Side-chain swaps in a minibinder against a DUF6455 protein

The target was a DUF6455 domain-containing protein from Paracoccaceae.

Target sequence: MMERFLRMFRLSRDLHEINALSDAELADMGVTRTEALQLVALPDEVPARVAEMARLFGLSMAELMADRRVWHEVLGRCNGCTDPGTCHRFMAREEPGASVDTATLTFCPNRATFDELAQGVRG

Starting binder: MEKRKKKGLQKALEILKNKKSSPEERKRALRFARVFLKINKPLIELFSDSFKEIAKEIEEILNQ

Backbone model:
């Protein structure tokens, strides 16, 4: 209960901080203003979860982040996921190095996007 | 992308370590550093060791 109010207060402060920076300063951070505003609203675990899931499709972080628009779409979809518990339980599986049939990862809203990016990398 | 991010954070660190920096320069560098780390912290572990060292120094200054 208190957590929700603290989150809203911190977000308001972060929005003010971003608005005080120039567009050039934000570009030096590798983002547009819109992207920065989106990112400060994300829980820290969202980028980590995206990175872990993308690895299952054979994607490096460099490959995943190559198209900035796609990267921010992927983050947004993961943040909007209605079933992060299934993802968490899957990531806690006992054989993390074992081959995974990515077609079975139906719980992930980014599965199709990861699949498409991985196919583009492999040719 | 890492190179640009590293250069930006390094510039902020230089301002913060320079005793001749004005209060206004320090204020902007602190704001830059706070927002930078908030936006990029989950990704910094994937960057080079030299970048991670710069980020660590910034975090120490911010926690003073």
């Amino acid at each position: 209960m208190m957590e929700r109010f603290l989150r809203m207060f911190r977000l308001s402060r972060d929005l003010h901080e971003i608005n005080a920076l120039s567009d050039a300063e934000l570009a030096d951070m590798g983002v547009t203003r819109t992207e920065a505003l989106q990112l400060v609203a994300l829980p820290d675990e969202v980028p980590a979860r995206v990175a872990e899931m993308a690895r299952l499709f054979g994607l490096s972080m460099a490959e995943l982040m190559a198209d900035r628009r796609v990267w921010h779409e992927v983050l947004g979809r993961c943040n909007g996921c209605t079933d992060p518990g299934t993802c968490h339980r899957f990531m806690a599986r006992e054989e993390p190095g074992a081959s995974v049939d990515t077609a079975t990862l139906t719980f992930c809203p980014n599965r199709a996007t990861f699949d498409e990016l991985a196919q583009g990398v492999r040719g | 992308m890492e190179k640009r991010k590293k250069k930006g954070l390094q510039k902020a660190l230089e301002i913060l370590k320079n005793k001749k920096s004005s209060p206004e320069e320090r204020k902007r560098a602190l704001r830059f550093a706070r927002v930078f780390l908030k936006i990029n912290k989950p990704l910094i572990e994937l960057f080079s060791d030299s970048f991670k060292e710069i980020a660590k120094e910034i975090e120490e200054i911010l926690n003073q």

All structures and binding effects here were computed, so experiments might show something different.

1. The first trial swapped binder residues K to R at position 5, R to K at 28, R to L at 31 and F to A at 36, for a predicted loss in affinity against the start. The arginines at 28 and 31 had formed salt bridges with target E25 and E17. Both bridges went, as did one from binder R4 to target D28, so weaker charge pairing may have contributed.

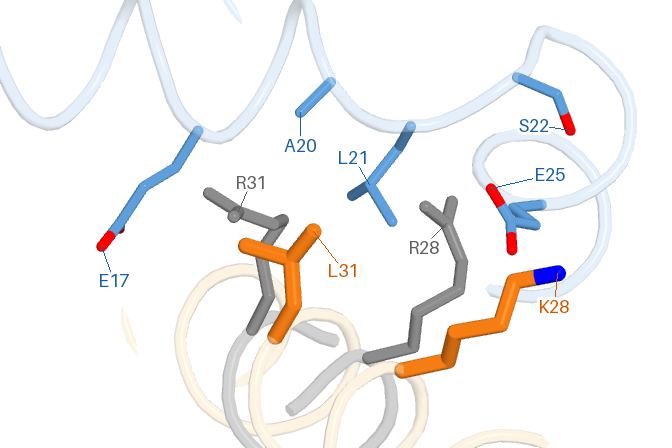
R to L at 31 and R to K at 28 near target E17 and E25, with old side chains gray, new ones orange and target residues blue. These views use one predicted model apiece and draw its polar contacts as dashes; only those that persist from model to model count as bonds in the text.

2. With I to V at position 39 and P to L at 42, the binder was predicted to be superior, and became the running best. V39 added target A36 to its contacts, while L42 rested against target P47 and W71, where proline had only grazed P47. Removing a helical proline may also have helped, though neither swap was tested alone.

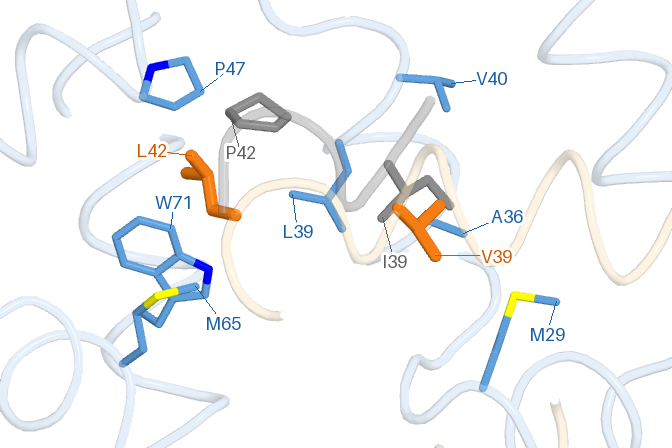
I to V at 39 and P to L at 42, with target A36, P47 and W71.

3. R to Y at position 28 and N to L at 40, placed in the running best, shifted predicted binding very unfavorably. Tyrosine gave up the salt bridge to target E25 and a hydrogen bond to the target A20 backbone. Leucine could not replace asparagine's hydrogen bond to the target M29 backbone.

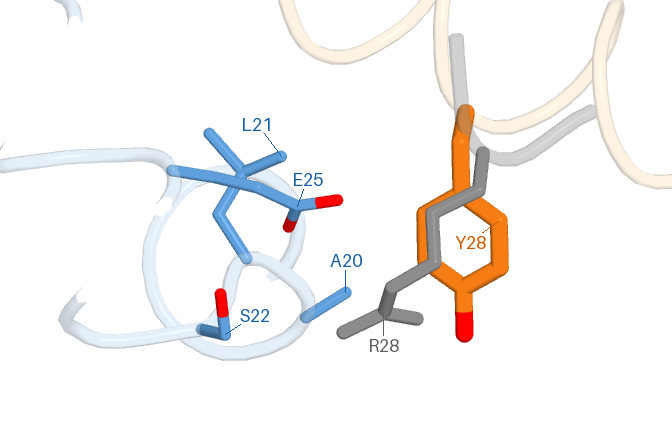
R to Y at 28, with target A20 and E25.

4. The variant with R to S at position 4, F to M at 32, F to V at 36 and K to E at 41 showed a large loss in computed affinity. Serine dropped the salt bridge to target D28, M32 lost the ring's contacts with target E25 and D28, and E41 put negative charge beside target D44. Any of these could have hurt.

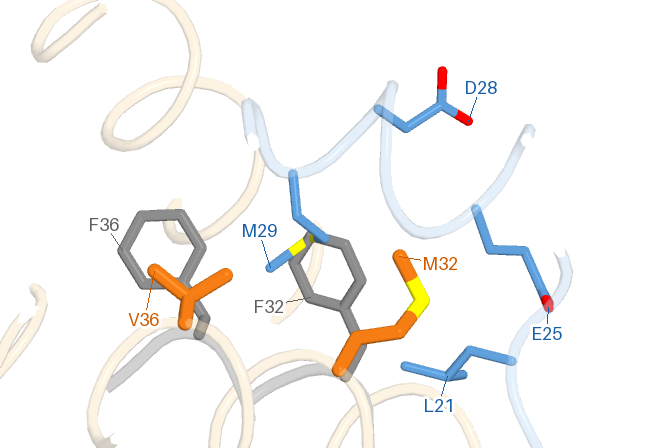
F to M at 32 and F to V at 36, with target E25, D28 and M29.

5. With F to L at position 32 and K to Y at 41, the binder was modelled as far inferior. Leucine touched target L21 instead of D28, and binder R4 and K5 lost packing nearby. A new hydrogen bond from Y41 to the target D44 backbone apparently did not compensate.

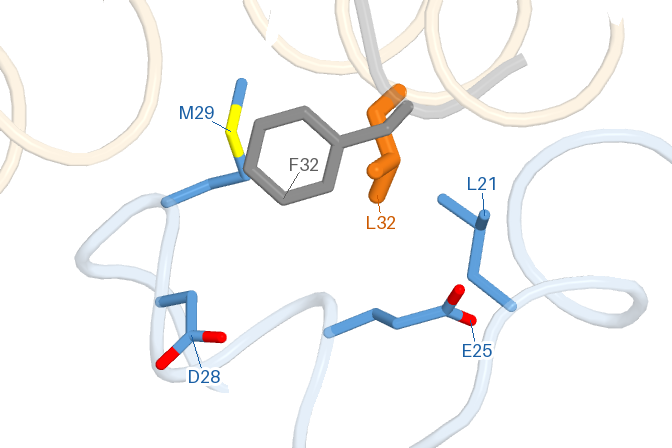
F to L at 32, with target L21, D28 and M29.

6. K to L at position 5, N to Q at 40 and E to Q at 59 left predicted binding about where it was, and were not kept. Glutamine, another amide, preserved the hydrogen bond to the target M29 backbone, and L5 still touched that methionine. Binder position 59 had no stable contact.

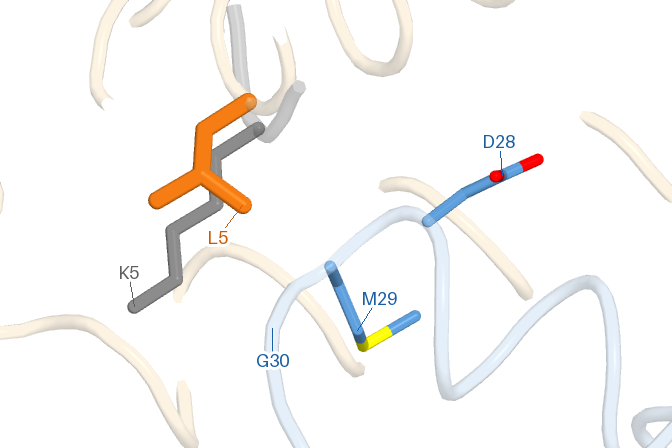
K to L at 5, with target M29 and G30.

7. Swapping G to A at position 8, K to L at 38 and L to A at 42 gave essentially no change in predicted affinity. L38 still lay against target D14 and V40, without the salt bridge, and A42 lost most of leucine's packing. New contact between A8 and target D28 may have offset this.

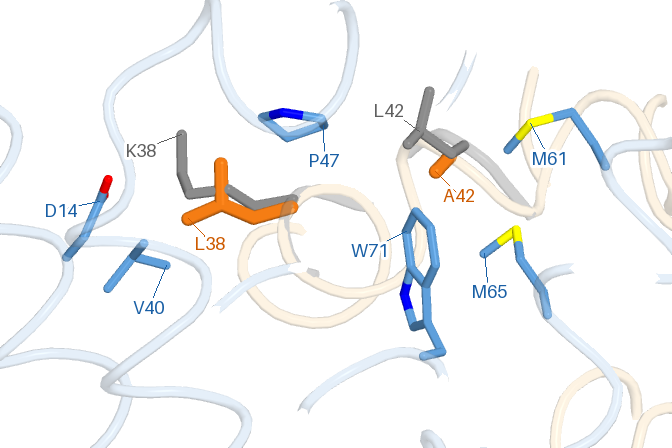
K to L at 38 and L to A at 42, with target D14, V40, P47 and W71.

8. With K to E at position 3, E to D at 14, E to P at 45 and F to L at 51, the binder was predicted to be superior, and all four swaps were carried forward. None touched the target consistently, so direct contacts did not explain the gain. Elsewhere, binder M1 reached target G30 and binder L42 reached target M65, perhaps through a small change in seating.

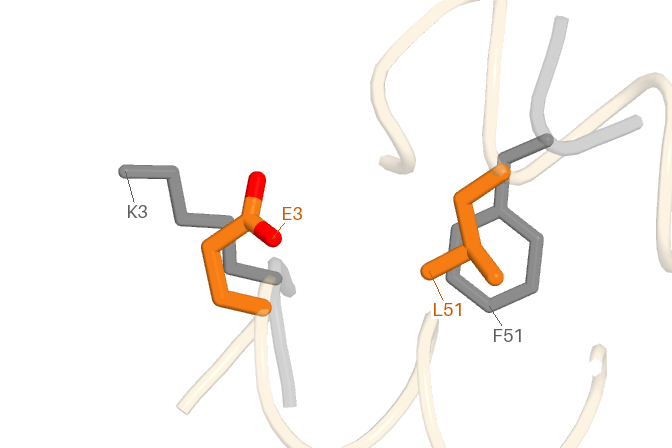
K to E at 3 and F to L at 51, with no target residue near enough to draw.

9. R to A at position 34, V to Y at 35 and K to Y at 38 shifted modelled binding unfavorably. The salt bridges from R34 to target E17 and from K38 to target D14 disappeared, and the binder moved on the target. Y35 kept valine's contacts and added target V40, so losing both charges together was a plausible cause.

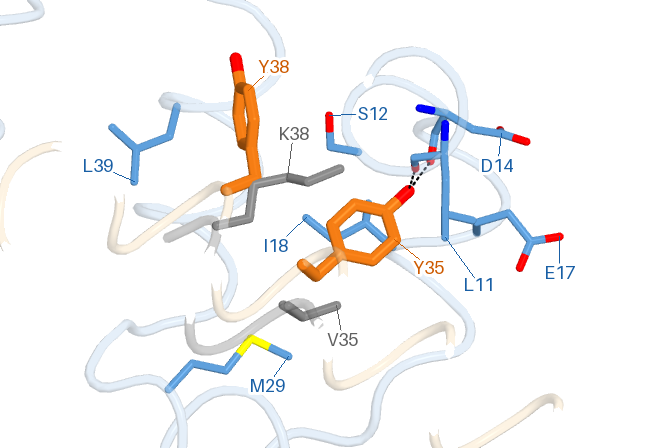
V to Y at 35 and K to Y at 38, with target D14, E17 and I18.

10. The variant with F to V at position 32, F to M at 36 and K to Q at 38 took a large loss in predicted affinity. Of phenylalanine's three partners, V32 reached only target M29. Q38 gave up the salt bridge to target D14, and binder R4 lost its own to target D28.

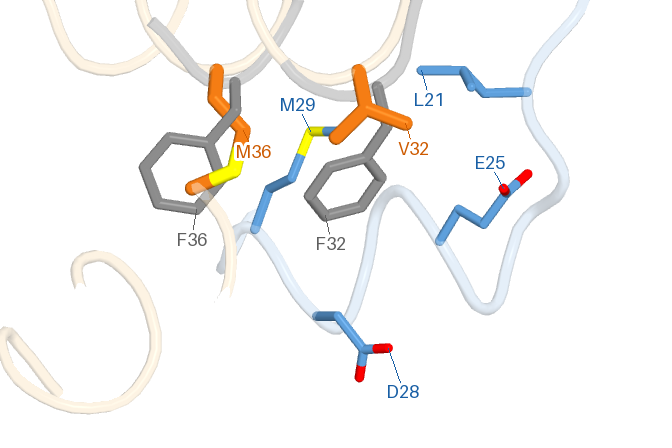
F to V at 32 and F to M at 36, with target E25, D28 and M29.

11. With K to S at position 5, V to L at 39 and L to M at 46, the binder was computed to be roughly equivalent. Serine hydrogen-bonded to the target D28 backbone and methionine added target M65, while the new leucine lost target M29 and V31. The gains and losses may have cancelled.

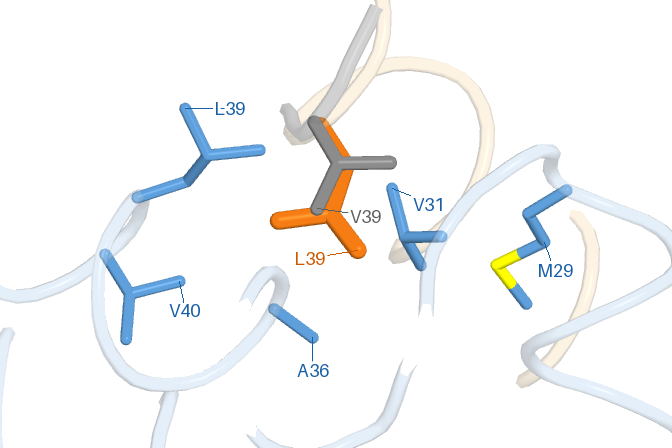
V to L at 39, with target M29, V31, A36 and L39.

12. R to W at position 28 and L to Y at 46 left predicted binding about level. Tryptophan replaced the salt bridge to target E25 with a hydrogen bond and packing, suggesting that a charge there was optional. Y46 kept target M61 and A62 and added M65.

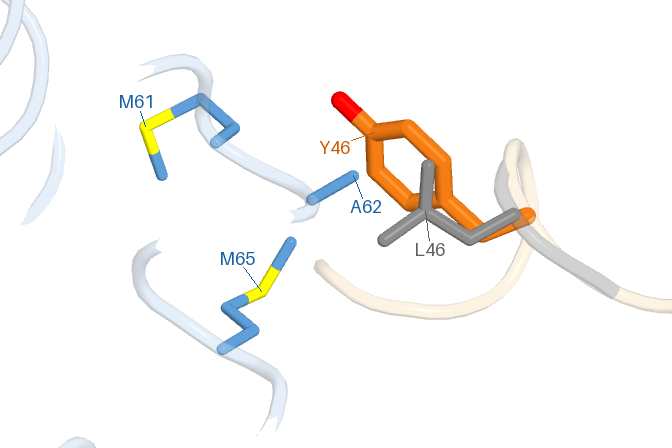
L to Y at 46, with target M61, A62 and M65.

13. Swapping V to Y at position 35 and F to A at 36 brought no real change in computed affinity. Y35 hydrogen-bonded to target D14, and even alanine at 36 still touched target M29. Binder R34 lost its salt bridge to target E17, so that pair seemed dispensable here.

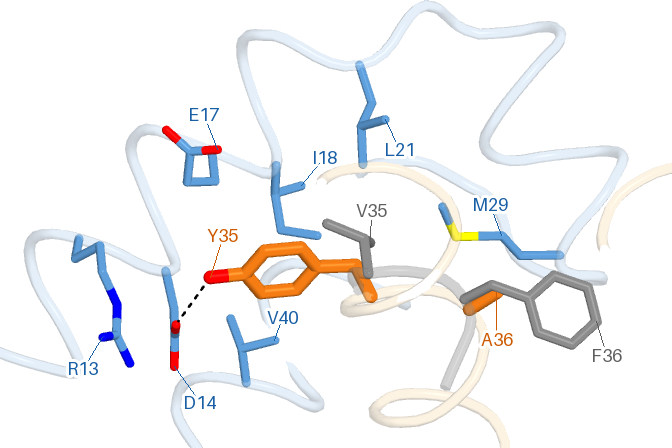
V to Y at 35 and F to A at 36, with target D14, E17, I18 and M29.

14. With V to I at position 39, N to H at 40, P to K at 45 and L to D at 46, the binder was predicted to be far inferior. Histidine kept the hydrogen bond to the target M29 backbone, but D46 left target M61 and A62, and binder L42 lost target M65 and W71. Poorer coverage of that nonpolar patch may have mattered, though no single swap could be blamed.

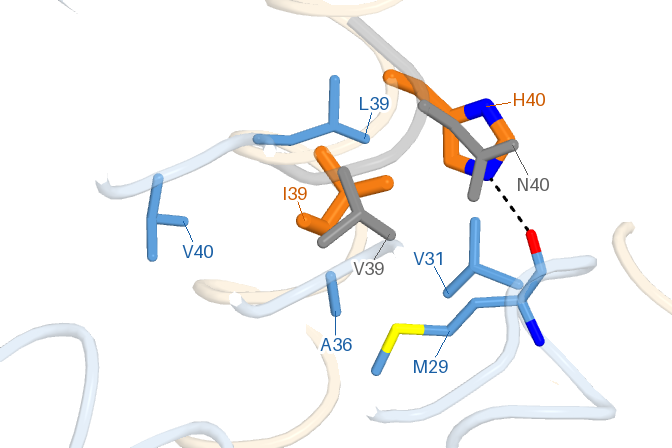
V to I at 39 and N to H at 40, with target M29, V31 and A36.

15. V to I at position 39, L to P at 42 and P to E at 45 moved predicted binding unfavorably. Proline lost all of leucine's contacts with target P47, M65 and W71, while E45 made no lasting contact. This undid both swaps from trial 2, supporting their value as a pair.

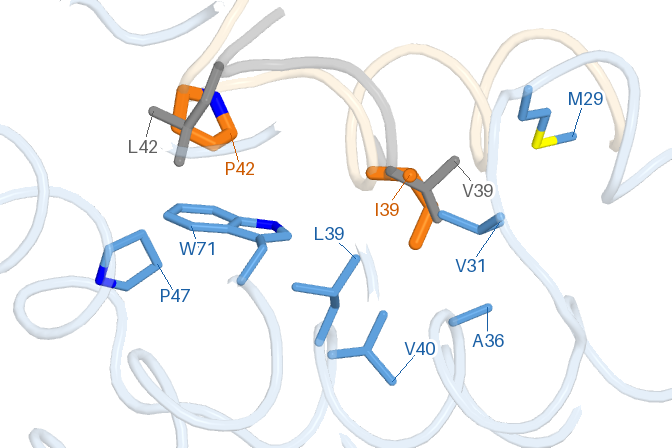
V to I at 39 and L to P at 42, with target A36, P47 and W71.

16. The variant with K to M at position 5, R to Y at 28 and L to M at 42 had about the same modelled affinity as the running best. M42, nonpolar like leucine, covered the same target P47, M65 and W71. Y28 had no stable contact, which suggested that the swap at 40 had been the larger problem in trial 3.

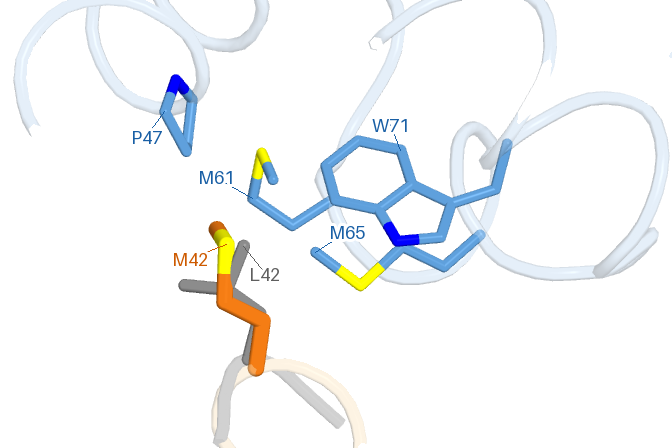
L to M at 42, with target P47, M65 and W71.

17. With R to K at position 34, F to Q at 36, N to F at 40 and L to W at 43, the binder was predicted to be much inferior. W43 spread across target P47, M61, M65 and W71. That apparently could not make up for losing the hydrogen bond from position 40 to target M29 and the salt bridges from binder positions 34 and 4.

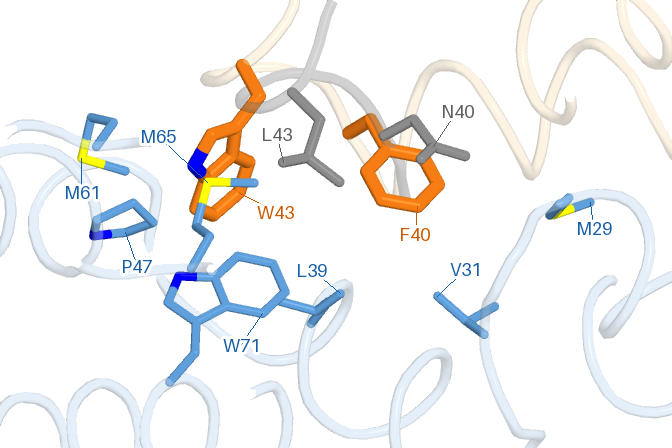
L to W at 43 and N to F at 40, with target V31, P47, M65 and W71.

18. F to L at position 32 and F to W at 36 shifted computed binding unfavorably. W36 still touched target M29, but L32 lost target D28 and M29 while gaining L21. Once again, a nonaromatic side chain seemed a poor substitute for the ring at 32.

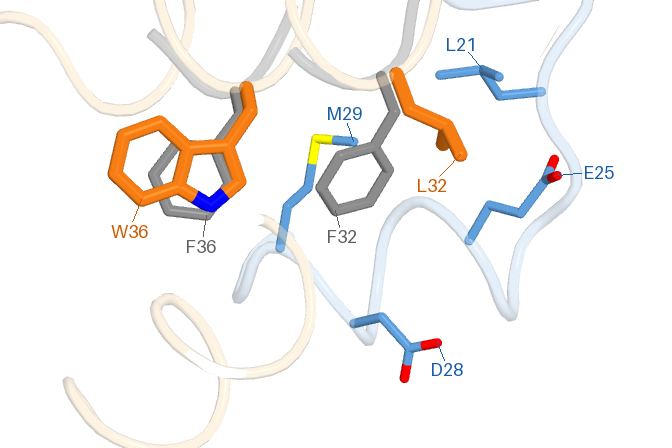
F to L at 32 and F to W at 36, with target L21, D28 and M29.

19. Swapping L to A at position 16, L to E at 46 and E to Q at 59 gave a gain in predicted affinity, and all three were kept. None of the new residues held a target contact, and E46 gave up target M61 and A62. Binder L42 lost target M65 but gained target L39 and a hydrogen bond from its own backbone to target W71, so the benefit may have been indirect.

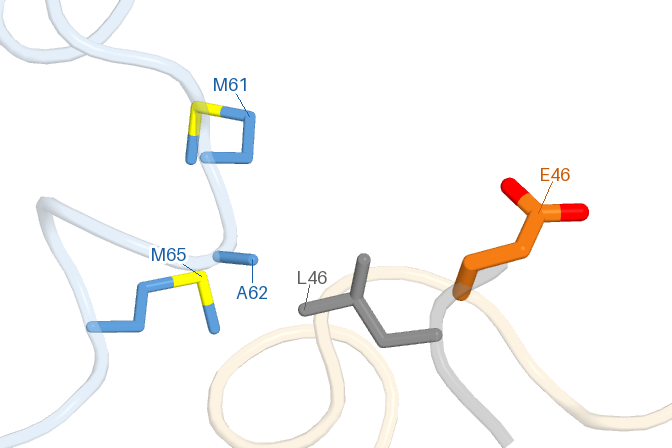
L to E at 46, with target M61, A62 and M65.

The overall best design combined the swaps from trials 2, 8 and 19, and was predicted to bind far better than the start, with a confidently modelled interface.

Final binder: MEERKKKGLQKALDIAKNKKSSPEERKRALRFARVFLKVNKLLIPEFSDSLKEIAKEIQEILNQ

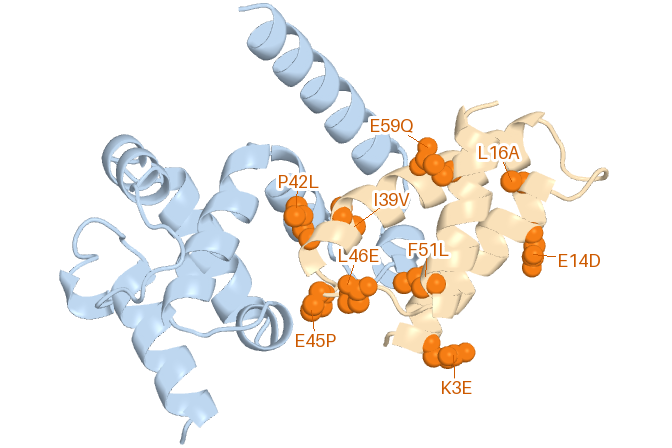
The final complex, with the target pale blue, the binder pale orange and side chains that differ from the start as orange spheres.

The predictions favored an interface carried by the binder's second helix, with F32, V35 and F36 around target M29. Every variant that replaced F32 fared worse, although always alongside other swaps, whereas tyrosine at 35 with alanine at 36 was tolerated. They also favored an amide at 40 to hydrogen-bond to the target M29 backbone, valine or leucine at 39 against target A36, and leucine or methionine at 42 against target P47 and W71.

Around that core, binder R4, R28, R34 and K38 paired with target D28, E25, E17 and D14, respectively. The last three bridges could each be lost in some setting, but every trial that broke the one from R4 had weaker predicted binding. The models argued against large nonpolar residues at 40, restoring isoleucine at 39 together with proline at 42, and removing several salt bridges at once.